# Designing a nanobody against a Bacteroidota thioredoxin family protein

The target is a thioredoxin family protein from Bacteroidota.

Target sequence: MADMAQGNTQELQVLVFQRNDCSVCHAIEPKLKELFSRYALLQVKWIDVEEIPEMAGRYLVFTVPAVLLLYEGKEQFRLVRNFALSELEQKINKVLQYF

Starting nanobody, numbered sequentially along its chain: QVQLQESGGGLVQAGGSLRLSCAASGITFSNYFLAWYRQTPGKQRERIAIITDQGITKYVDSVKGRFTISRDDAKNTMYLQMNSLIPEDTAVYYCNLIAFSVTGRTDFWGRGTQVTVSS

Modelled complex:
Amino acid sequence: MADMAQGNTQELQVLVFQRNDCSVCHAIEPKLKELFSRYALLQVKWIDVEEIPEMAGRYLVFTVPAVLLLYEGKEQFRLVRNFALSELEQKINKVLQYF
Amino acid sequence: QVQLQESGGGLVQAGGSLRLSCAASGITFSNYFLAWYRQTPGKQRERIAIITDQGITKYVDSVKGRFTISRDDAKNTMYLQMNSLIPEDTAVYYCNLIAFSVTGRTDFWGRGTQVTVSS
Repeated sequence: MADMAQGNTQELQVLVFQRNDCSVCHAIEPKLKELFSRYALLQVKWIDVEEIPEMAGRYLVFTVPAVLLLYEGKEQFRLVRNFALSELEQKINKVLQYF
Repeated sequence: QVQLQESGGGLVQAGGSLRLSCAASGITFSNYFLAWYRQTPGKQRERIAIITDQGITKYVDSVKGRFTISRDDAKNTMYLQMNSLIPEDTAVYYCNLIAFSVTGRTDFWGRGTQVTVSS
């Protein structure tokens, strides 16, 4: 049985906003999957902005690809369109230092 | 094994209401997106409603204002409240779970429940 401490289970979510007709999205997607698989605690959601544009509206995502990291629903950082995977990894690791 | 099971379908007169339910085993709904699809013979399934894990919804125009998708993650159940039914709503209705992982997205489907609206 998982032990439940006072306070809630902490939640790290990654939102990946993408579109089927986005060549940059397709080029980076395998690299993102490989990177995220190295982190045991990430919950990743792969959001097609044409499938449910209301999600892009809620998070004010205007271009794709976009990667947002949320802790307990609060955005910690985002990277949009042109970013290095090493920059993404560094930002994830920085957030994880608080846990 | 992930299994989705719809219930609540049946025969109803035009103008009537039905409430469909979808229960899951082998997976929890929390953190995932859920949808209802429907299909008439000889046509492709169409998604008529979707609800995110945060409660954001989208409907196709033909059901907007008449149908309401909802979820109760504590009971691992999704619902479709269907009001003001018309014969064109006659279809098999399918539950859809959109499950995410670090490697992408997987869709799970129920077996469907028949809704028949008589005039």

All structures and binding outcomes here are computed predictions, and none comes from an experiment.

## Step 1: V102->D

In the starting design, our first baseline, V102 of the CDR3 loop rests against target F36, S37 and V44. Compared with this baseline, V102->D is predicted to bind worse. The variant cannot be placed reliably on the target, probably because a charged carboxylate is costly to bury in this largely nonpolar patch. Valine stays.

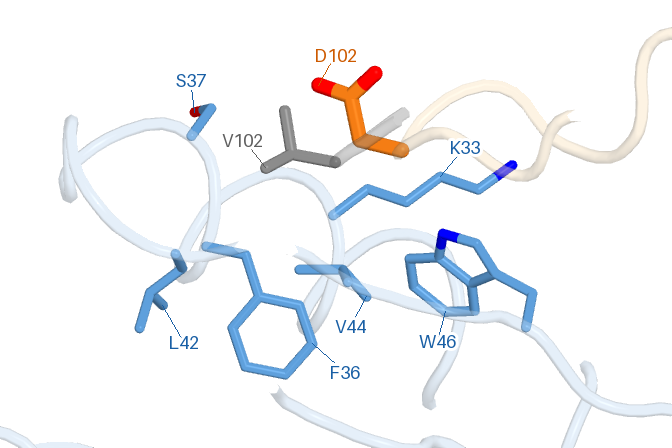
V102->D overlaid on the baseline pose near target F36, S37 and V44, with the old side chain gray, the new one orange and target residues blue. Each close-up shows one of several predicted models, with close polar atoms joined by dashes; the text follows the consensus of the predictions, so the two can differ.

## Step 2: Q54->I, I56->L, V102->I, R105->S

In CDR2, Q54 hydrogen-bonds to target R58 and Y59, and I56 lies against target E54, M55 and R58. In CDR3, V102 covers the patch around target F36, and R105 forms a salt bridge with target E51. The variant is expected to associate less readily than the baseline and is dropped. Its position is uncertain, and no single mutation can take the blame.

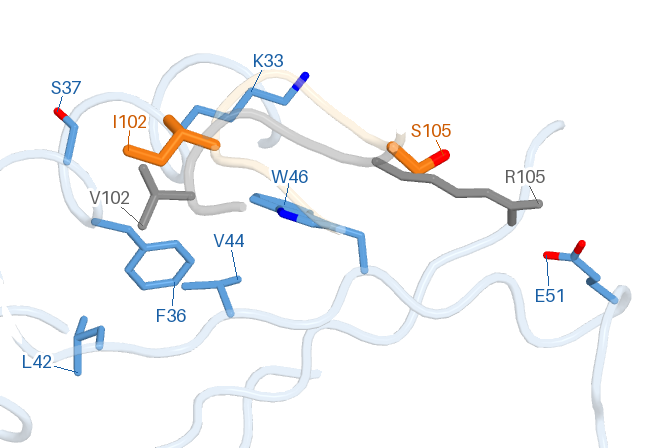
V102->I and R105->S overlaid on the baseline pose, with target F36, V44 and E51.

## Step 3: I56->N, S101->V

Binder I56 offers a nonpolar surface to target M55 and its neighbors, while S101 in CDR3 hydrogen-bonds through its backbone to target W46. What the pair does, basically, is reduce predicted binding, so neither is kept. No dependable complex emerges. Asparagine may be too polar for its site, or branched valine may distort CDR3.

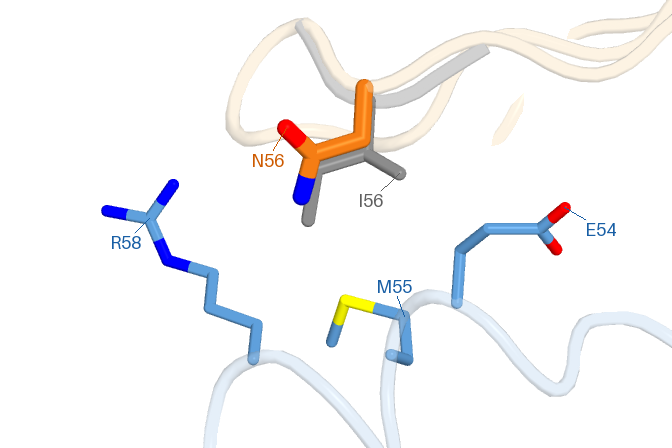
I56->N on the baseline pose, beside target E54, M55 and R58.

## Step 4: N31->H, G104->V

N31 in CDR1 only grazes target E11, Q43 and K45, as G104 in CDR3 does target K33 and W46. The variant's computed binding is judged worse, and the baseline stands. The new contacts are unresolved, and the faint old ones do not explain the loss.

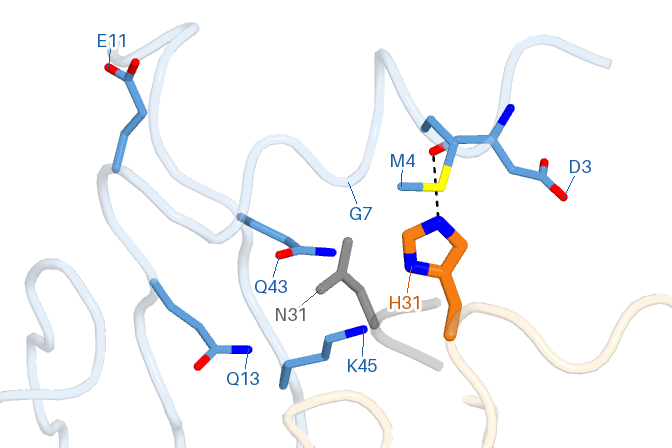
N31->H with nearby target residues, including E11, Q43 and K45.

## Step 5: S101->I

Binder S101, with its backbone bond to target W46, now changes alone. The isoleucine variant is predicted to associate less readily and is set aside. It has no well-defined binding mode. Isoleucine has the same backbone groups as serine, so the likely problem is a side chain that disfavors the required loop shape.

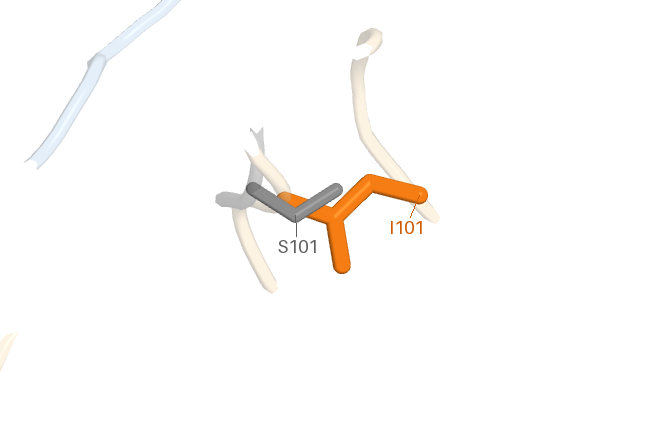
S101->I, with no target residue near enough to be drawn.

## Step 6: F33->R, D53->Y, F100->Y, S101->Q

F33 in CDR1 touches target K45 and I47, and D53 in CDR2 pairs with that lysine's charge. In CDR3, F100 leans on target K45 and W46, and S101 bonds to the same tryptophan. Together the mutations lower modelled binding, and all are discarded. No trustworthy geometry results, but trading an acid for a base around target K45 plausibly contributes.

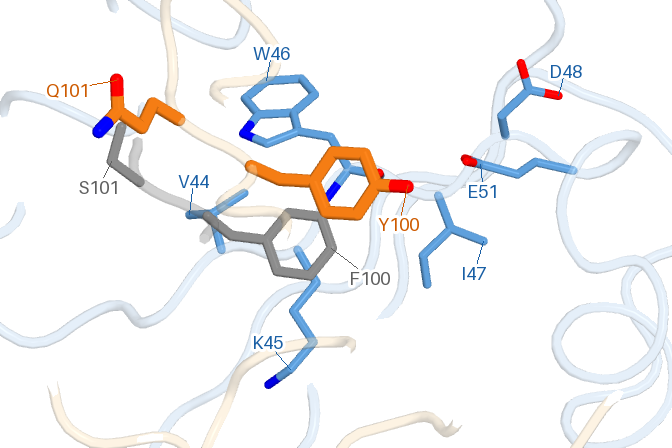
F100->Y and S101->Q superimposed on the baseline pose, along target V44 to D48.

## Step 7: I56->L, F100->W

Binder I56 meets the target helix around M55, and binder F100 meets the target strand at K45 and W46. Set against the baseline, the variant is predicted to bind worse and is not retained. Its placement is unclear. Both mutations preserve hydrophobic character, which suggests that shape or size matters at one site or both.

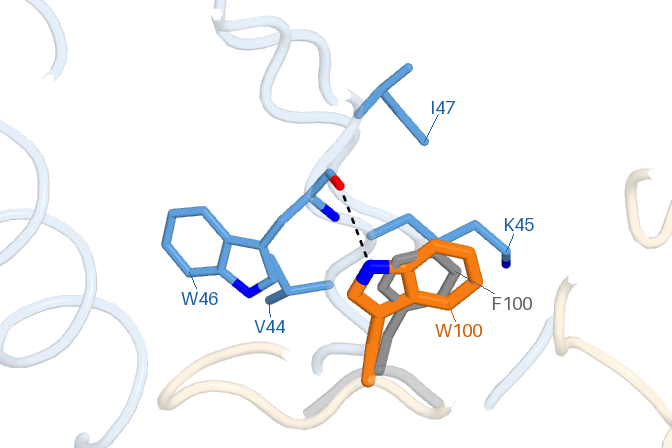
F100->W beside target V44, K45, W46 and I47.

## Step 8: S101->L

Leucine replaces the binder serine whose backbone bonds to target W46. This variant is expected to associate less readily, so serine remains. New contacts cannot be assigned. Since leucine and isoleucine both lose, branching next to the backbone is unlikely to be the whole story: bulk or the missing hydroxyl fits better.

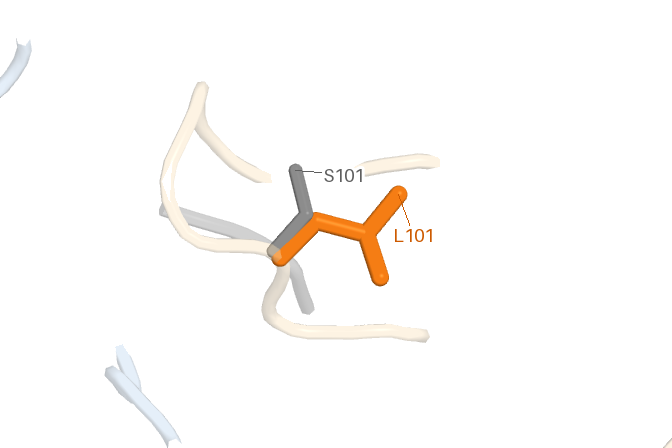
S101->L, with no target residue within drawing range.

## Step 9: G104->V, R105->K

Binder G104 skims target K33 and W46, and binder R105 pairs with target E51. The computed effect is to weaken binding, and the baseline is unchanged. The complex is poorly defined. Lysine keeps the charge but lacks arginine's broad hydrogen-bonding group, while valine restricts a backbone that glycine leaves free. Either could matter.

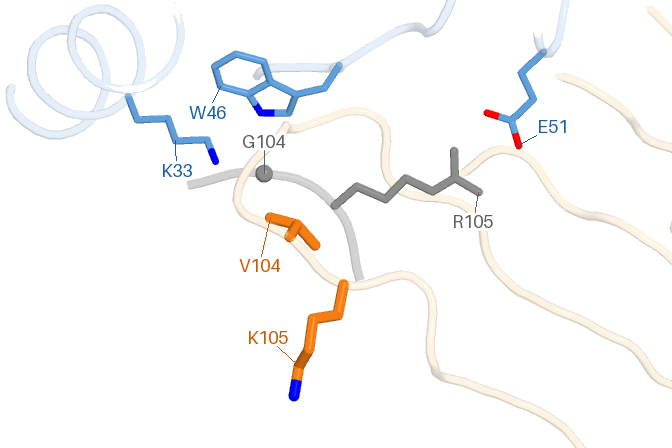
G104->V and R105->K on the baseline pose, with target K33, W46 and E51.

## Step 10: T52->Y, F100->S

T52 in CDR2 nestles against target I52 and M55, and F100 in CDR3 covers target K45 and W46. Predicted binding is judged worse than the baseline's, so both mutations are dropped. Without a reliable structure, we can only suggest that tyrosine crowds one site or serine leaves the other underfilled.

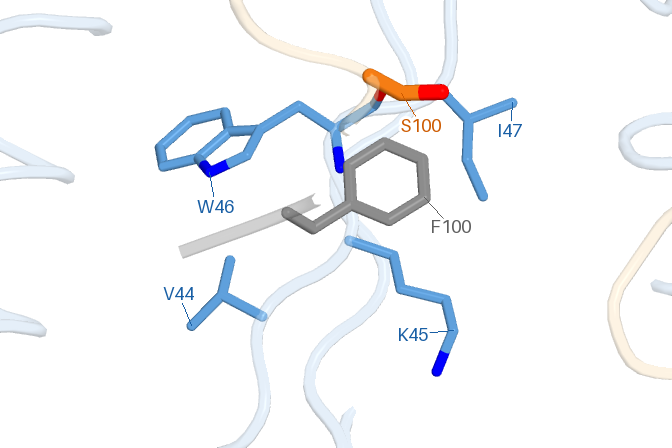
F100->S overlaid on the baseline pose, next to target K45 and W46.

## Step 11: T57->Y, R105->Y

T57 in CDR2 makes only glancing contact with target E54, whereas binder R105 holds the salt bridge to target E51. The double tyrosine variant is modelled as associating less readily and is not kept. It settles into no clear position. Losing the charge pair is a reasonable explanation, though it is not tested alone.

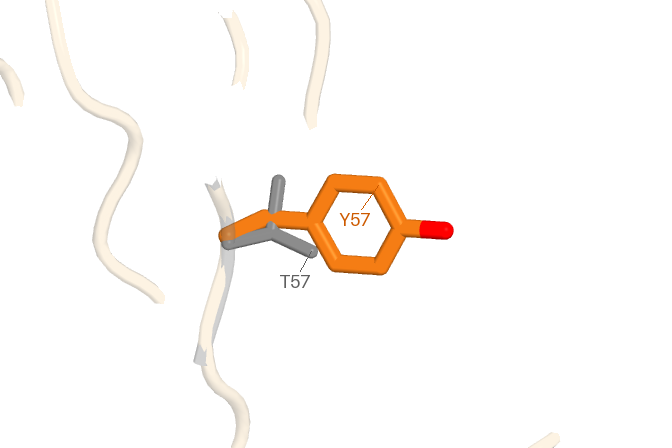
T57->Y on the baseline pose, with no target residue close enough to show.

## Step 12: Q54->I

Binder Q54 hydrogen-bonds to R58 and Y59 on the target helix. What Q54->I does, basically, is boost predicted binding by a large margin, and this variant becomes the baseline.

Binder I54 packs against target M55, R58 and Y59, and binder F33 also gains contact with target M55. Methionine, a tyrosine ring and the stalk of an arginine all offer nonpolar surface, and covering it probably outweighs the lost hydrogen bonds. The same mutation is part of the losing variant in step 2, so a group can conceal a useful member.

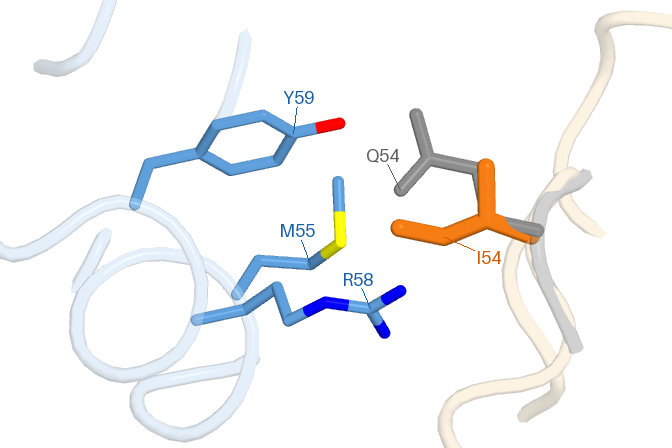
Q54->I with target M55, R58 and Y59.

## Step 13: I54->E, K58->S, V102->P, D107->E

In CDR2, I54 covers target M55, R58 and Y59, and K58 touches target E54. In CDR3, V102 meets target F36, S37 and V44, while D107 has no lasting contact. Compared with the baseline, the variant is predicted to bind better, and all four mutations carry forward.

Binder E54 forms a salt bridge with target R58, and both hydrogen-bonds to and rests on target Y59. Binder S58 touches target I52 and hydrogen-bonds to target E54. Binder P102 keeps contact with target F36, and binder E107 remains unengaged. Elsewhere, binder I50 and T103 gain packing against target E51 and K33 respectively, while binder F33 loses it with target M55 and binder D53 with target K45, though that salt bridge survives. A better polar match to the helix may explain the gain, but no mutation is isolated.

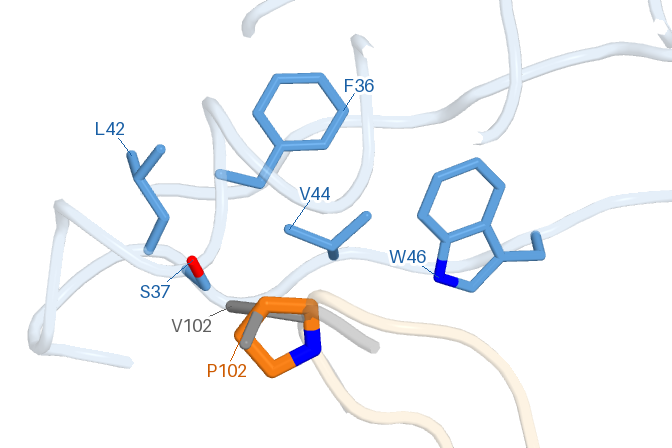
V102->P among target F36, S37, L42, V44 and W46.

## Step 14: N31->Q, S58->N

Binder N31 brushes target Q43 and K45, and binder S58 engages target I52 and E54. The variant is expected to associate far less readily, so the step 13 baseline holds. No credible arrangement is found. Both side chains stay polar but grow, suggesting that at least one site is sensitive to length.

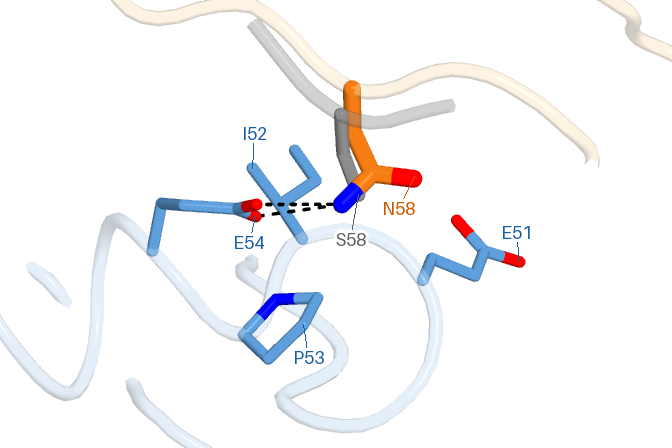
S58->N beside target E51, I52, P53 and E54.

## Step 15: D53->S, E54->D, F100->V, R105->K

Binder D53, E54 and R105 form salt bridges with target K45, R58 and E51 respectively, and binder F100 lies on target K45 and W46. These mutations cut predicted binding sharply, and none is kept. The resulting contacts are unknown. Removing one charge, shortening the reach of two others and losing a ring probably disturbs several anchors at once.

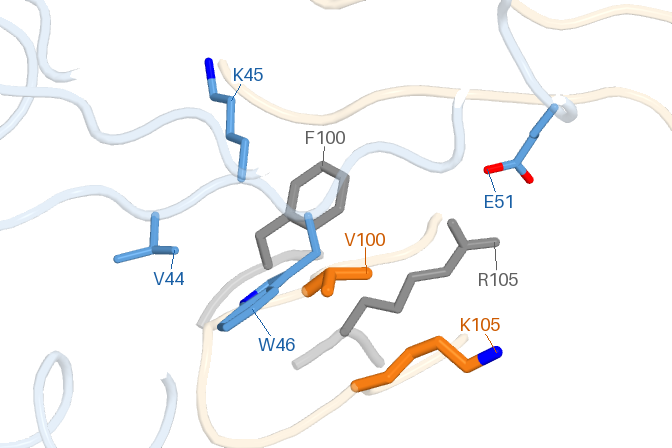
F100->V and R105->K superimposed on the baseline pose, with target K45, W46 and E51.

## Step 16: F33->M, D53->P, I56->Q, S58->G

Binder F33 now touches target I47 and I52, and binder D53 pairs with target K45. Binder I56 and S58 between them cover target I52, E54, M55 and R58. Computed binding is judged far worse than that of the baseline, which stays. The variant cannot be positioned with confidence. Poorer packing, a missing charge and an altered CDR2 backbone are all possible causes.

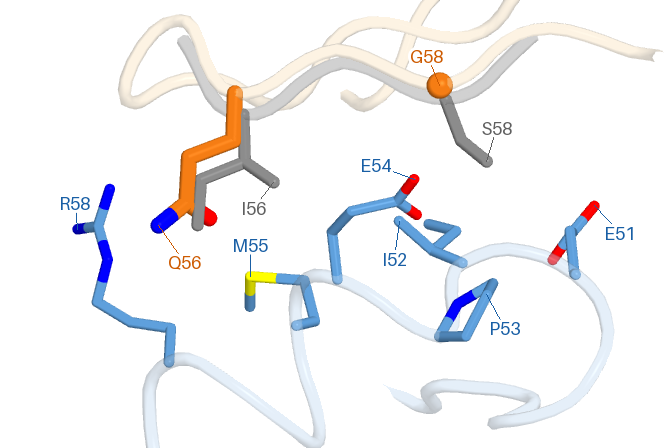
I56->Q and S58->G on the baseline pose, near target I52, E54, M55 and R58.

## Step 17: F100->Y, G104->F

Binder F100 sits against target K45 and W46, while binder G104 hardly reaches target K33 and W46. The variant is predicted to associate much less readily and is discarded.

Binder Y100 retains its predecessor's partners, but F104 finds no stable one. The backbone hydrogen bonds from binder S101 to target W46 and from binder T103 to target K33 both disappear, as does the packing of binder I50 on target E51. Binder T103 now touches target S37. This looks like a shift in CDR3, perhaps from replacing glycine, although the tyrosine may contribute.

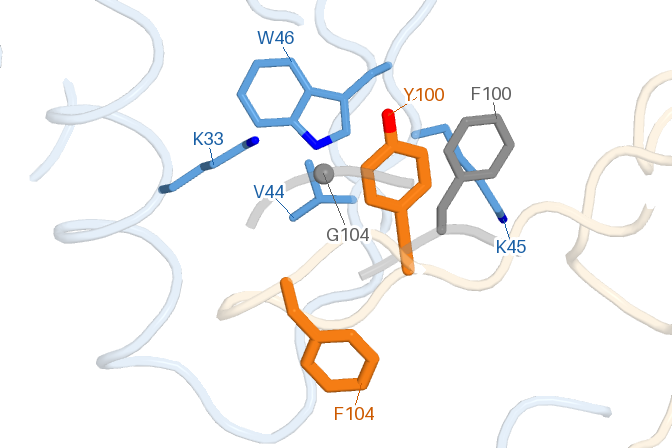
F100->Y and G104->F with target K33, V44, K45 and W46.

## Step 18: Y32->T, T57->K

Y32 in CDR1 has no persistent target contact, and T57 in CDR2 just grazes target E54. What the pair does is improve predicted binding, and both mutations join the baseline.

Binder T32 and K57 touch the target no more than their predecessors. Instead, binder N31 now packs against target Q43 and hydrogen-bonds to target K45 and the backbone of target V44. Binder F33 and T103 lose their packing on target I52 and K33 respectively. The benefit seems indirect, possibly a repositioning of CDR1, and cannot be assigned to either mutation alone.

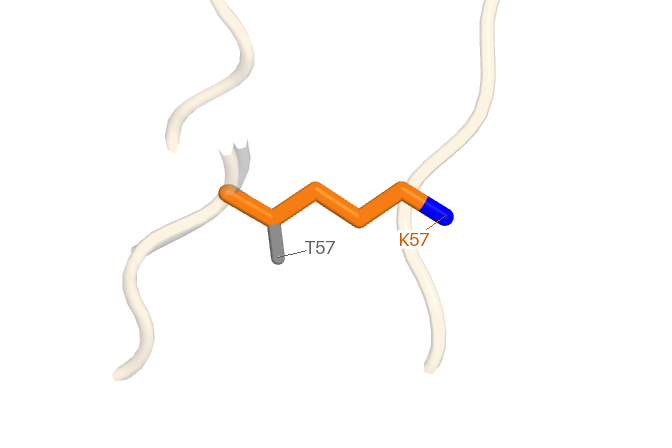
T57->K, with no target residue near enough to appear.

## What this target wants from a binder

The best design comes from step 18 and carries Y32->T, Q54->E, T57->K, K58->S, V102->P and D107->E. It is predicted to bind far better than the start, with a confidently modelled interface.

Final sequence: QVQLQESGGGLVQAGGSLRLSCAASGITFSNTFLAWYRQTPGKQRERIAIITDEGIKSYVDSVKGRFTISRDDAKNTMYLQMNSLIPEDTAVYYCNLIAFSPTGRTEFWGRGTQVTVSS

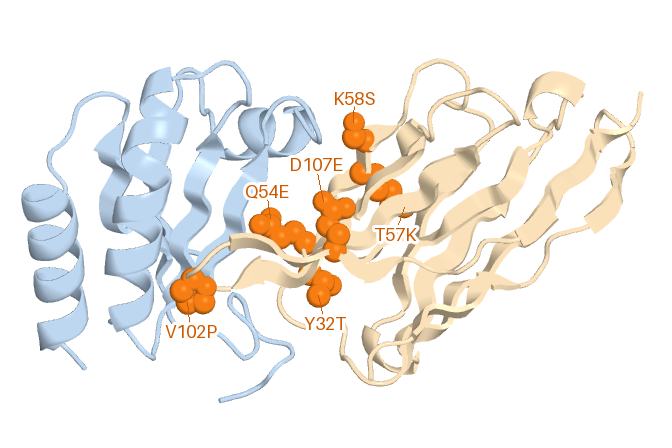
The final complex, with the target pale blue, the binder pale orange and side chains that differ from the start as orange spheres.

The predictions favor nonpolar packing supported by matched charges. Binder F33 and F100 lay aromatic rings on the target strand from K45 to I47, while binder I50, T52 and I56 gather around target I52 and M55. Acidic binder D53 meets target K45, and binder R105 and framework R47 meet target E51.

At binder position 54, the predictions favor a side chain that complements target R58 and Y59, through either isoleucine's packing or glutamate's charge, though only isoleucine is tested alone. The best design also uses short polar residues at binder positions 31 and 58, and a compact nonpolar one at 102 against target F36.

CDR3 holds target W46 and K33 through its backbone, so the predictions favor keeping binder S101 and G104 small. They most directly disfavor bulky aliphatic residues at binder position 101 and aspartate at 102. Variants that replace binder I56, F100, G104 or R105 also consistently lose predicted binding, even with similar side chains, but that evidence comes only from combined mutations.